# Fitting a minibinder to a cupredoxin-like domain

A surface built largely from β-strands poses a mixed chemical problem: a binder must cover nonpolar side chains while compensating polar and charged neighbours for the water they lose. Here that surface belongs to an EfeO-type cupredoxin-like domain-containing protein from Actinomycetota, and the binder has 64 residues.

Target sequence: MKRLGLVAALLVGLAAPAQAGKPIQQTRVQVVAEEYDFALSRRTVYTGPAVIQLANFGEDPHDLRLHRIGGTKTFALGEVGPGDSSDLRTTLSTGRYVLWCSISDHRARGMEAQLVVKKKPKKKHRS

Starting binder: QKLDIREVEQAGKLYPAIKISDNEYYVLLKDKEDPKTVYGIKVRIENGKIKVIDVVDLSDYLNQ

Predicted starting complex, target first:
Amino acid sequence: MKRLGLVAALLVGLAAPAQAGKPIQQTRVQVVAEEYDFALSRRTVYTGPAVIQLANFGEDPHDLRLHRIGGTKTFALGEVGPGDSSDLRTTLSTGRYVLWCSISDHRARGMEAQLVVKKKPKKKHRS
Amino acid sequence: QKLDIREVEQAGKLYPAIKISDNEYYVLLKDKEDPKTVYGIKVRIENGKIKVIDVVDLSDYLNQ
């Protein structure tokens, strides 16, 4: 008996990505690198969980540093080669962040950007 | 539906692209981890050189 091969039906049910679990407000920002610039898909976002993707569209390796002005922590991605990408997952606090490439003189040559992070709008209750 | 689909070569890779004008394209870059996310890298091509002008999220436009 009795290996019934119904696992395929379960896999179809599990592959319902449009159903993605609980709604999570997750910001995605792509940082596209080329020599010697960063271009961001969004320059203003809300606080909360975020994915900052470094996508290297250039010909040289690039990395990413992320720091909130006035903060003490610098978040980092290692080197990403041409045509590749890597994700930095973090929680963004309200404020202004500076992003830069730390390789050689790339920052001085223009590989720097800013990301403004705003507080989420509050729901207002009527009384 | 009037998308002018081309290919753009950069760093030895070919990317699908939407032609915008004589020398501007949206190079299409799918998100590695989220298959419904598609970024458009706006590029200008002058004298055989590619320059990145902007990056936009084209997901809603391309996915309907």
């Amino acid at each position: 008996m009795k290996r019934l091969g119904l696992v395929a039906a379960l896999l179809v049910g599990l592959a319902a990505p449009a159903q993605a679990g609980k709604p999570i407000q997750q910001t995605r920002v792509q940082v596209v690198a080329e020599e010697y610039d960063f271009a961001l898909s969004r320059r203003t976002v809300y606080t909360g969980p975020a994915v900052i993707q470094l996508a290297n569209f250039g010909e040289d390796p690039h990395d990413l540093r992320l720091h909130r002005i006035g903060g003490t922590k610098t978040f980092a991605l290692g080197e990403v080669g041409p045509g590749d990408s890597s994700d930095l997952r973090t929680t963004l606090s309200t404020g202004r962040y500076v992003l830069w490439c730390s390789i050689s003189d790339h920052r001085a040559r223009g590989m720097e950007a800013q990301l403004v992070v705003k507080k989420k709008p509050k729901k207002k209750h009527r009384s | 539906q009037k998308l002018d689909i081309r290919e753009v070569e950069q760093a030895g890779k070919l990317y699908p692209a939407i032609k915008i004008s004589d020398n501007e394209y949206y190079v299409l870059l799918k998100d590695k981890e989220d298959p419904k996310t598609v970024y458009g890298i706006k590029v200008r091509i002058e004298n055989g050189k590619i320059k990145v002008i902007d990056v936009v999220d084209l997901s809603d436009y391309l996915n309907q």

Every structure and effect described here is computed, not measured. Each step makes substitutions in the template, meaning the best binder so far.

## 1. Leu29His

Q: Is Leu29His likely to strengthen binding?

A: Yes, likely. On binder strand 3, leucine only grazes target Gln30 and Ala55, whereas histidine hydrogen-bonds to Gln30. Giving that amide a polar partner probably explains the gain. His29 enters the template.

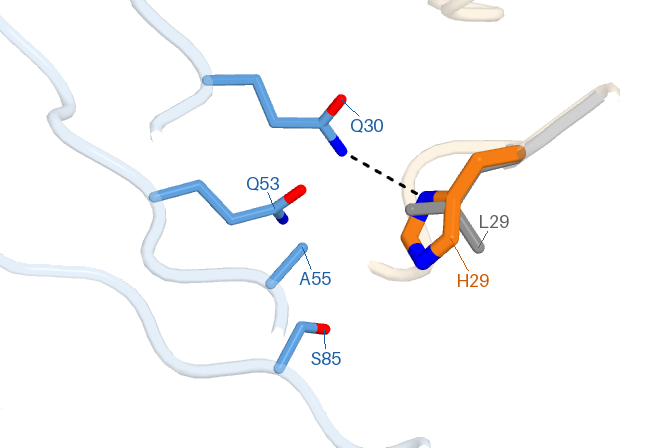
Leu29His, with the old binder laid onto the new pose, shows the old side chain in gray, the new in orange, and target Gln30, Gln53, Ala55 and Ser85 in blue. Only one of the repeated predictions is pictured each time, with dashes for its possible hydrogen bonds; the text counts only contacts that most of the models share.

## 2. Gln1Asn and Glu33Trp

Q: What happens to binding in the Gln1Asn, Glu33Trp variant?

A: It likely goes down sharply. Binder loop residue Glu33 forms a salt bridge with target Arg89, despite lying near the like-charged Asp87. Tryptophan rests against Asp87 but forfeits the bridge, and binder Lys32 loses its hydrogen bond to the target Ser85 backbone. These losses are the likelier cause, since binder position 1 has no lasting contact either way.

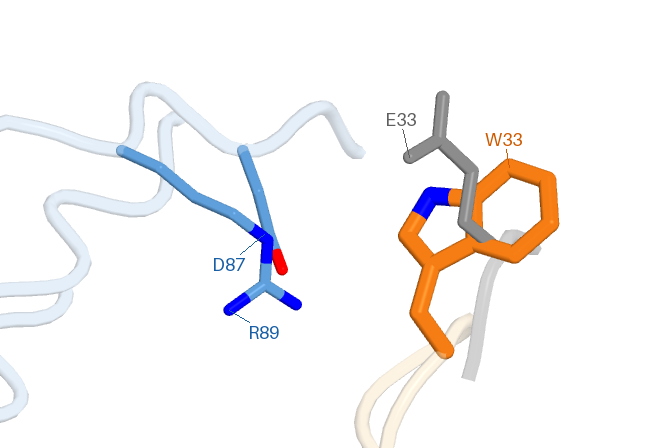
Glu33Trp beside target Asp87 and Arg89.

## 3. Val52Ala and Leu58Met

Q: What verdict would you give Val52Ala with Leu58Met for binding the target?

A: Unfavourable; predicted binding goes down. On binder strand 5, Val52 lies against target Val32, Glu34 and Phe57. Alanine keeps only the Glu34 contacts, including a backbone hydrogen bond. Reduced nonpolar coverage may be responsible, even though binder Val43 now reaches Phe57. Binder loop position 58 stays out of steady contact, but its effect is not isolated.

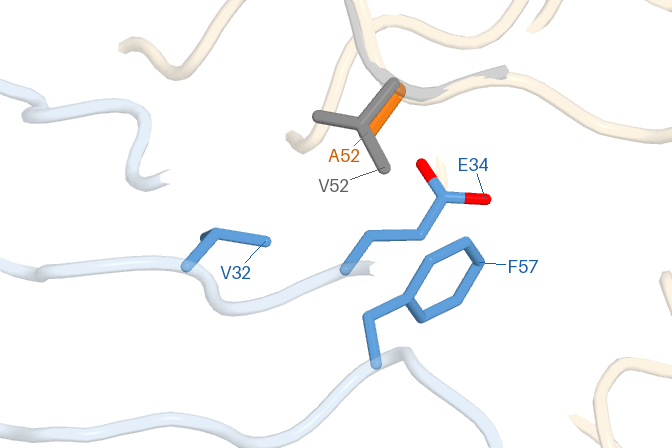
Val52Ala near target Val32, Glu34 and Phe57, with the old binder laid onto the new pose.

## 4. Lys32Phe

Q: Suppose Lys32Phe were present. Would this design become a poorer binder?

A: Yes, it is predicted to be poorer. This binder loop lysine hydrogen-bonds to the backbone of target Ser85. Phenylalanine's side chain cannot do so and merely brushes target Gln53, apparently too little compensation.

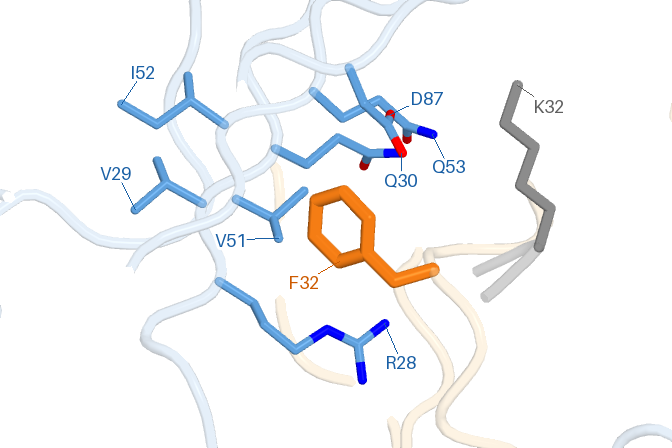
Lys32Phe near target Arg28, Gln30, Gln53 and Asp87, with the old binder laid onto the new pose.

## 5. His29Leu and Tyr61Ile

Q: Are His29Leu and Tyr61Ile together likely to strengthen binding?

A: No, they probably weaken it. Leucine trades the hydrogen bond to target Gln30 for glancing contact with Gln30 and Ala55, while binder Val43 gains contact with target Phe57. Position 61, in the binder's helix, has no steady target partner before or after. The result agrees with step 1, which isolates histidine's advantage.

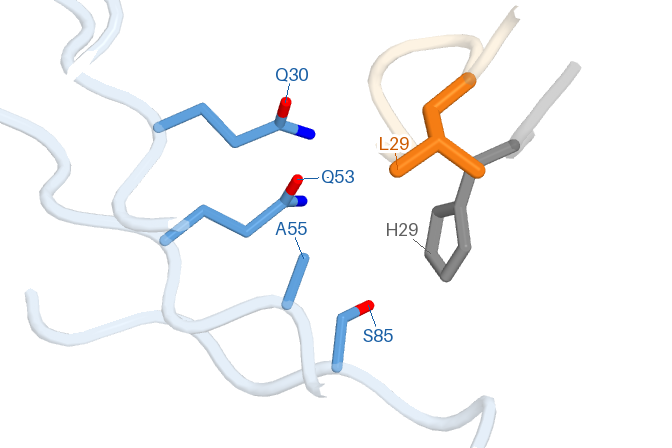
His29Leu beside target Gln30, Gln53, Ala55 and Ser85.

## 6. Leu3Ile and Tyr39Gly

Q: What happens to binding in the Leu3Ile, Tyr39Gly variant?

A: It likely falls steeply. On binder strand 4, Tyr39 covers target Gln30 and Ser41, while binder loop residue Leu3 has no lasting contact. The variant cannot be placed reliably, so its contacts are unknown. Glycine removes the ring and may loosen the strand, making it the stronger suspect.

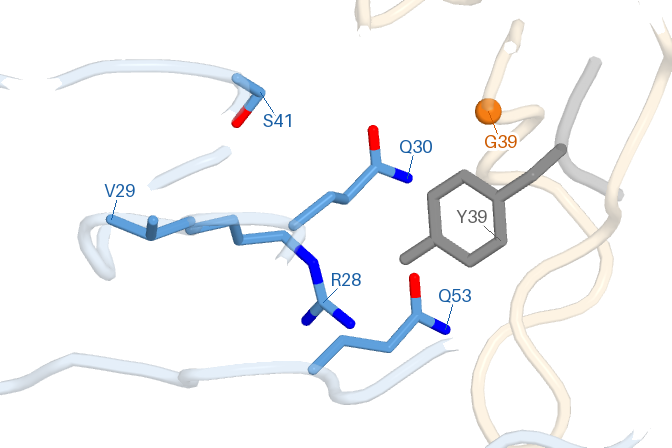
Tyr39Gly beside target Arg28, Gln30 and Ser41.

## 7. Ile41Leu and Tyr61Ile

Q: What verdict would you give Ile41Leu with Tyr61Ile?

A: Unfavourable; modelled binding goes down. Either isomer at position 41, on binder strand 4, meets target Val32 and Phe57. Binder position 61 remains unengaged, and binder Ile50 gains contact with Phe57. The contacts do not explain the decline, and either substitution could contribute.

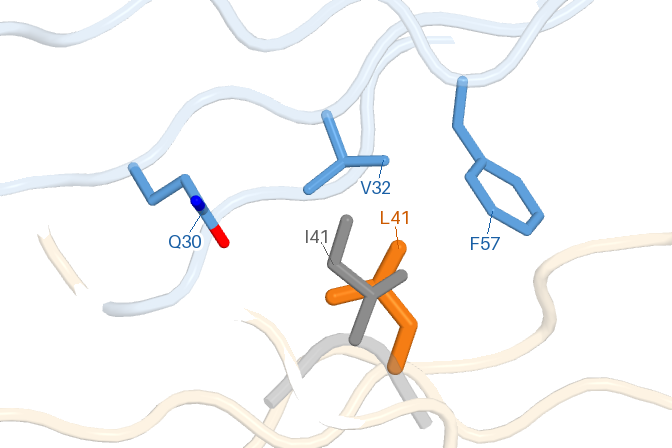
Ile41Leu beside target Gln30, Val32 and Phe57.

## 8. Asp31Glu and Asp54Glu

Q: Suppose Asp31Glu and Asp54Glu were present. Would binding become poorer?

A: Yes, poorer binding is expected. Binder loop position 31 keeps its salt bridge to target Arg28 and stays near Asp87, but loses its hydrogen bond to target Gln53. On strand 5, binder position 54 loses a faint touch on target Leu40. Binder Lys32 also releases target Ser85, while binder Lys51 gains a salt bridge to target Glu34. The longer acids may preserve charge at the expense of hydrogen-bond geometry.

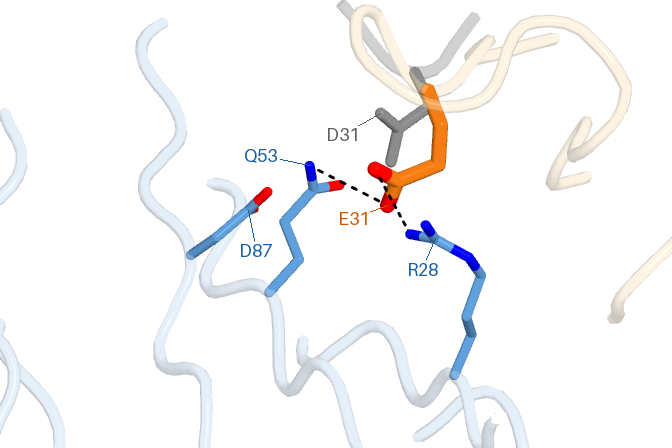
Asp31Glu beside target Arg28, Gln53 and Asp87.

## 9. Tyr39Phe

Q: Is Tyr39Phe likely to strengthen binding?

A: Yes, likely. Both rings sit against target Gln30 and Ser41, so the contacts offer no clear reason. The binder shifts, and removing the hydroxyl may ease the fit or lower the cost of shedding water. Phe39 joins His29 in the template.

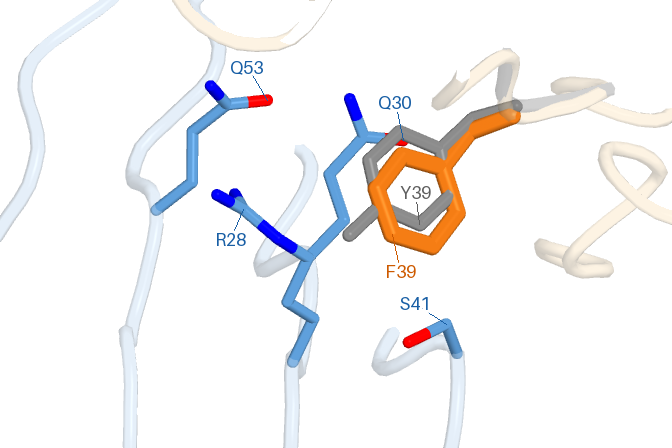
Tyr39Phe near target Arg28, Gln30 and Ser41, with the old binder laid onto the new pose.

## 10. Glu7Met and Lys51Arg

Q: What happens to binding in the Glu7Met, Lys51Arg variant?

A: It likely stays put. Position 7, on binder strand 1, makes no persistent contact in either form. At position 51, on strand 5, both positive side chains only skim target Glu34. Neither position appears to carry much of the interface, and the template is unchanged.

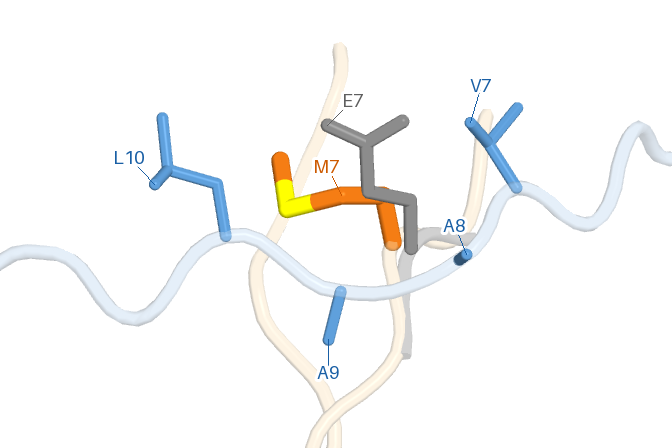
Glu7Met with target Val7, Ala8, Ala9 and Leu10, the old binder laid onto the new pose.

## 11. Gln10Phe and Asp54Gly

Q: What verdict would you give Gln10Phe with Asp54Gly?

A: Favourable; predicted binding goes up. On binder strand 1, Gln10 touches target Phe57 and hydrogen-bonds to its backbone. Phenylalanine gives up that bond but spreads across target Phe57, Gly58 and Gly83, where exposed glycine backbone plausibly suits a flat ring. Binder position 54 swaps marginal contact with target Leu40 for marginal contact with target Ala39.

As the binder resettles, its His29 reaches target Phe57, its Thr37 and Phe39 meet target Arg28, and its Val52 leaves Phe57. Neither substitution can take sole credit, and both enter the template.

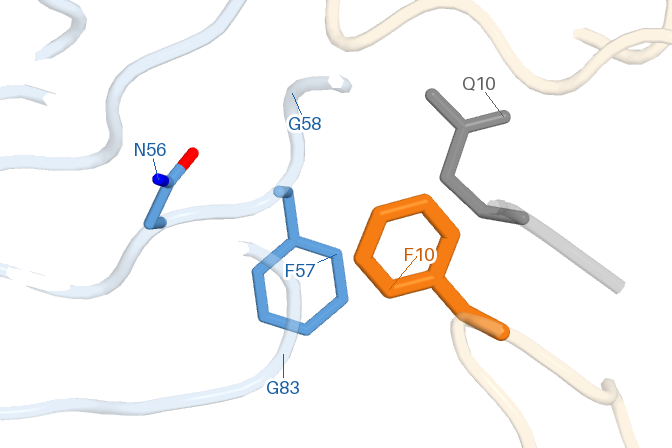
Gln10Phe beside target Asn56, Phe57, Gly58 and Gly83.

## 12. Asp60Glu

Q: Suppose Asp60Glu were present. Would this design become a poorer binder?

A: No, it is predicted to be about as good as before. Neither acid at this binder helix position engages the target steadily, so the extra length probably matters little. The template keeps Asp60.

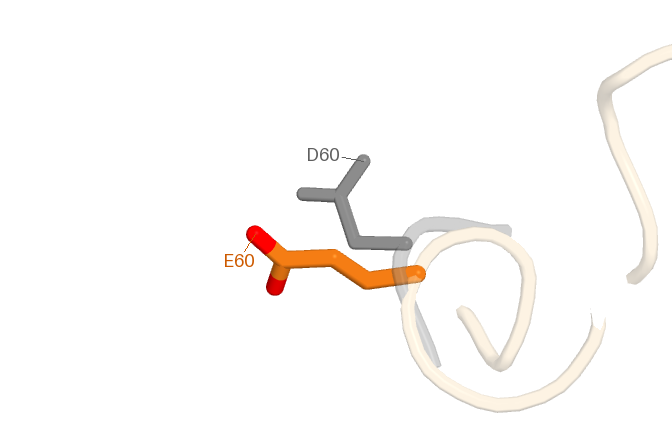
Asp60Glu, with no target residue close enough to draw.

## 13. Ile53Leu and Val55Thr

Q: Are Ile53Leu and Val55Thr together likely to strengthen binding?

A: Yes, likely. Both lie on binder strand 5, where Val55 touches target Gln30, Val32, Ala39 and Ser41. Threonine, similarly shaped, hydrogen-bonds to Gln30 and nestles against target Val32, Leu40 and Ser41. Binder position 53 has no stable contact either way, so the hydroxyl is a plausible, though unisolated, cause. Both substitutions enter the template.

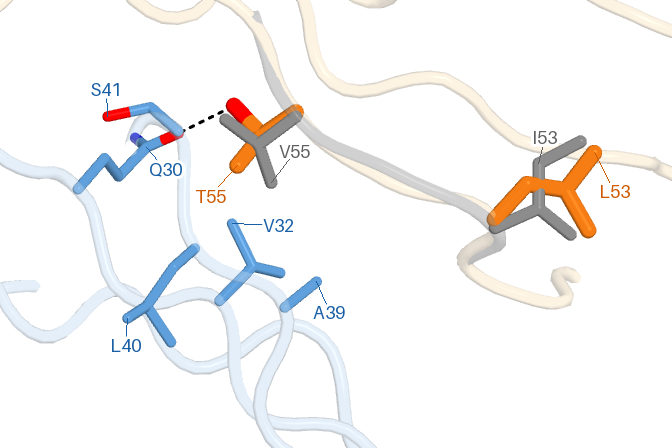
Val55Thr and Ile53Leu with target Gln30, Val32, Ala39, Leu40 and Ser41, the old binder laid onto the new pose.

## 14. His29Gln

Q: What happens to binding in the His29Gln variant?

A: It likely goes down. Glutamine preserves the hydrogen bond to target Gln30 but loses histidine's contact with target Phe57. Together with the leucine results, this suggests that the position benefits from both polarity and a ring.

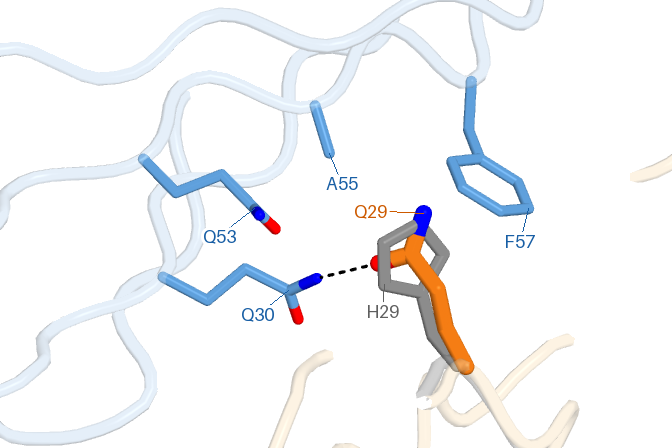
His29Gln near target Gln30 and Phe57, with the old binder laid onto the new pose.

## 15. Tyr15Leu and Phe39Asn

Q: What verdict would you give Tyr15Leu with Phe39Asn?

A: Strongly unfavourable; predicted binding drops a long way. Tyr15, on binder strand 2, leans on target Phe57, and binder Phe39 covers target Arg28, Gln30 and Ser41. No dependable arrangement emerges for the variant. Losing both rings probably removes important packing, but their shares cannot be separated.

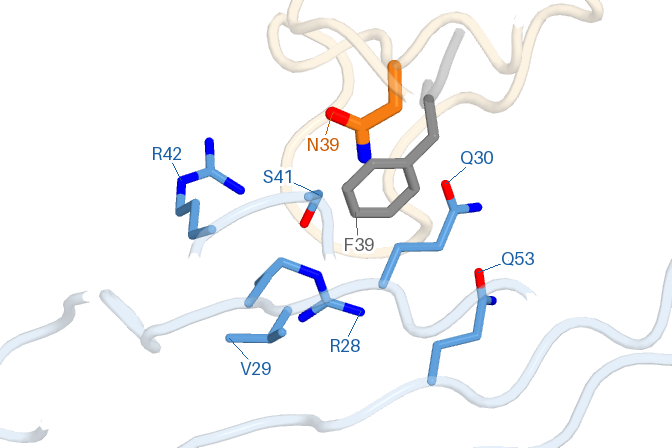
Phe39Asn beside target Arg28, Gln30 and Ser41.

## 16. Phe39Leu and Gln64Lys

Q: Suppose Phe39Leu and Gln64Lys were present. Would binding become poorer?

A: Yes, far poorer binding is predicted. The variant's placement is too uncertain to assign contacts. The binder's terminal Gln64 has no steady target partner, so suspicion falls on position 39. Leucine is hydrophobic but may not replace a flat ring across target Arg28, Gln30 and Ser41. The template stays as it is.

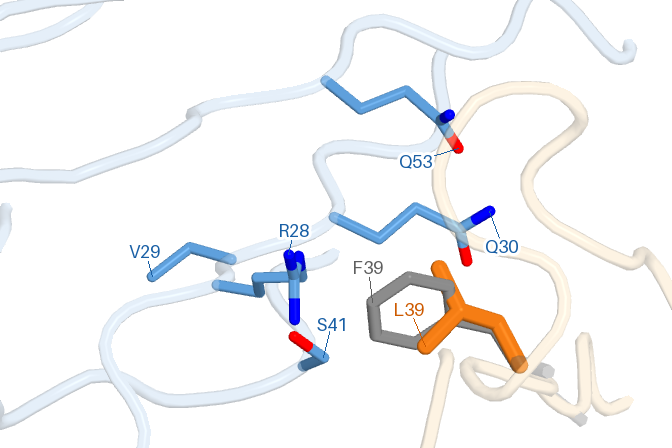
Phe39Leu near target Arg28, Gln30 and Ser41, with the variant laid onto the earlier design's pose.

## What this target wants

The best design comes from step 13 and carries Gln10Phe, Leu29His, Tyr39Phe, Ile53Leu, Asp54Gly and Val55Thr. It is predicted to bind far better than the starting binder, with a confidently modelled interface.

Final binder: QKLDIREVEFAGKLYPAIKISDNEYYVLHKDKEDPKTVFGIKVRIENGKIKVLGTVDLSDYLNQ

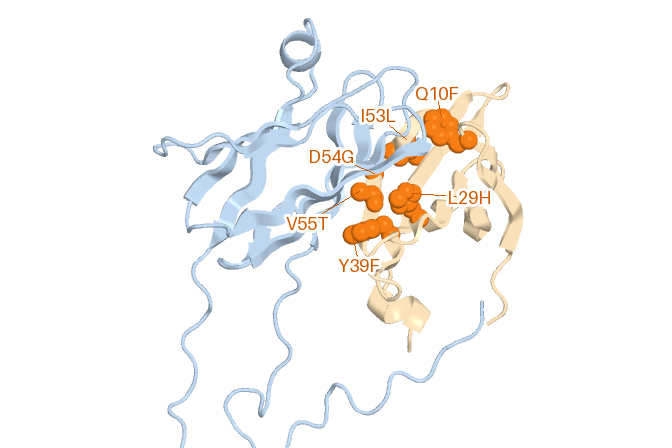
The final complex shows the target in pale blue, the binder in pale orange, and side chains that differ from the start as orange spheres.

The predictions favour nonpolar and aromatic coverage of target Phe57 and Val32. Binder Phe10, Tyr15, Val27, His29 and Ile41 surround the former, while binder Ile41, Val52 and Thr55 cover the latter. They also favour hydrogen-bond partners for target Gln30 that pack as well, namely binder His29 and Thr55. At binder position 39 they favour an aromatic ring, with phenylalanine the best of those tried.

Charged binder residues complete the modelled interface: Lys13 pairs with target Asp84, Glu33 with target Arg89, and Asp34 with target Arg28, while Asp31 hydrogen-bonds to target Gln53.

The predictions discourage leucine or glutamine at binder position 29 and phenylalanine at 32. With less certainty, because the substitutions come in pairs, they also argue against shrinking binder Val52, lengthening Asp31, swapping Ile41 for leucine, replacing Glu33 with tryptophan, or removing the ring at position 39.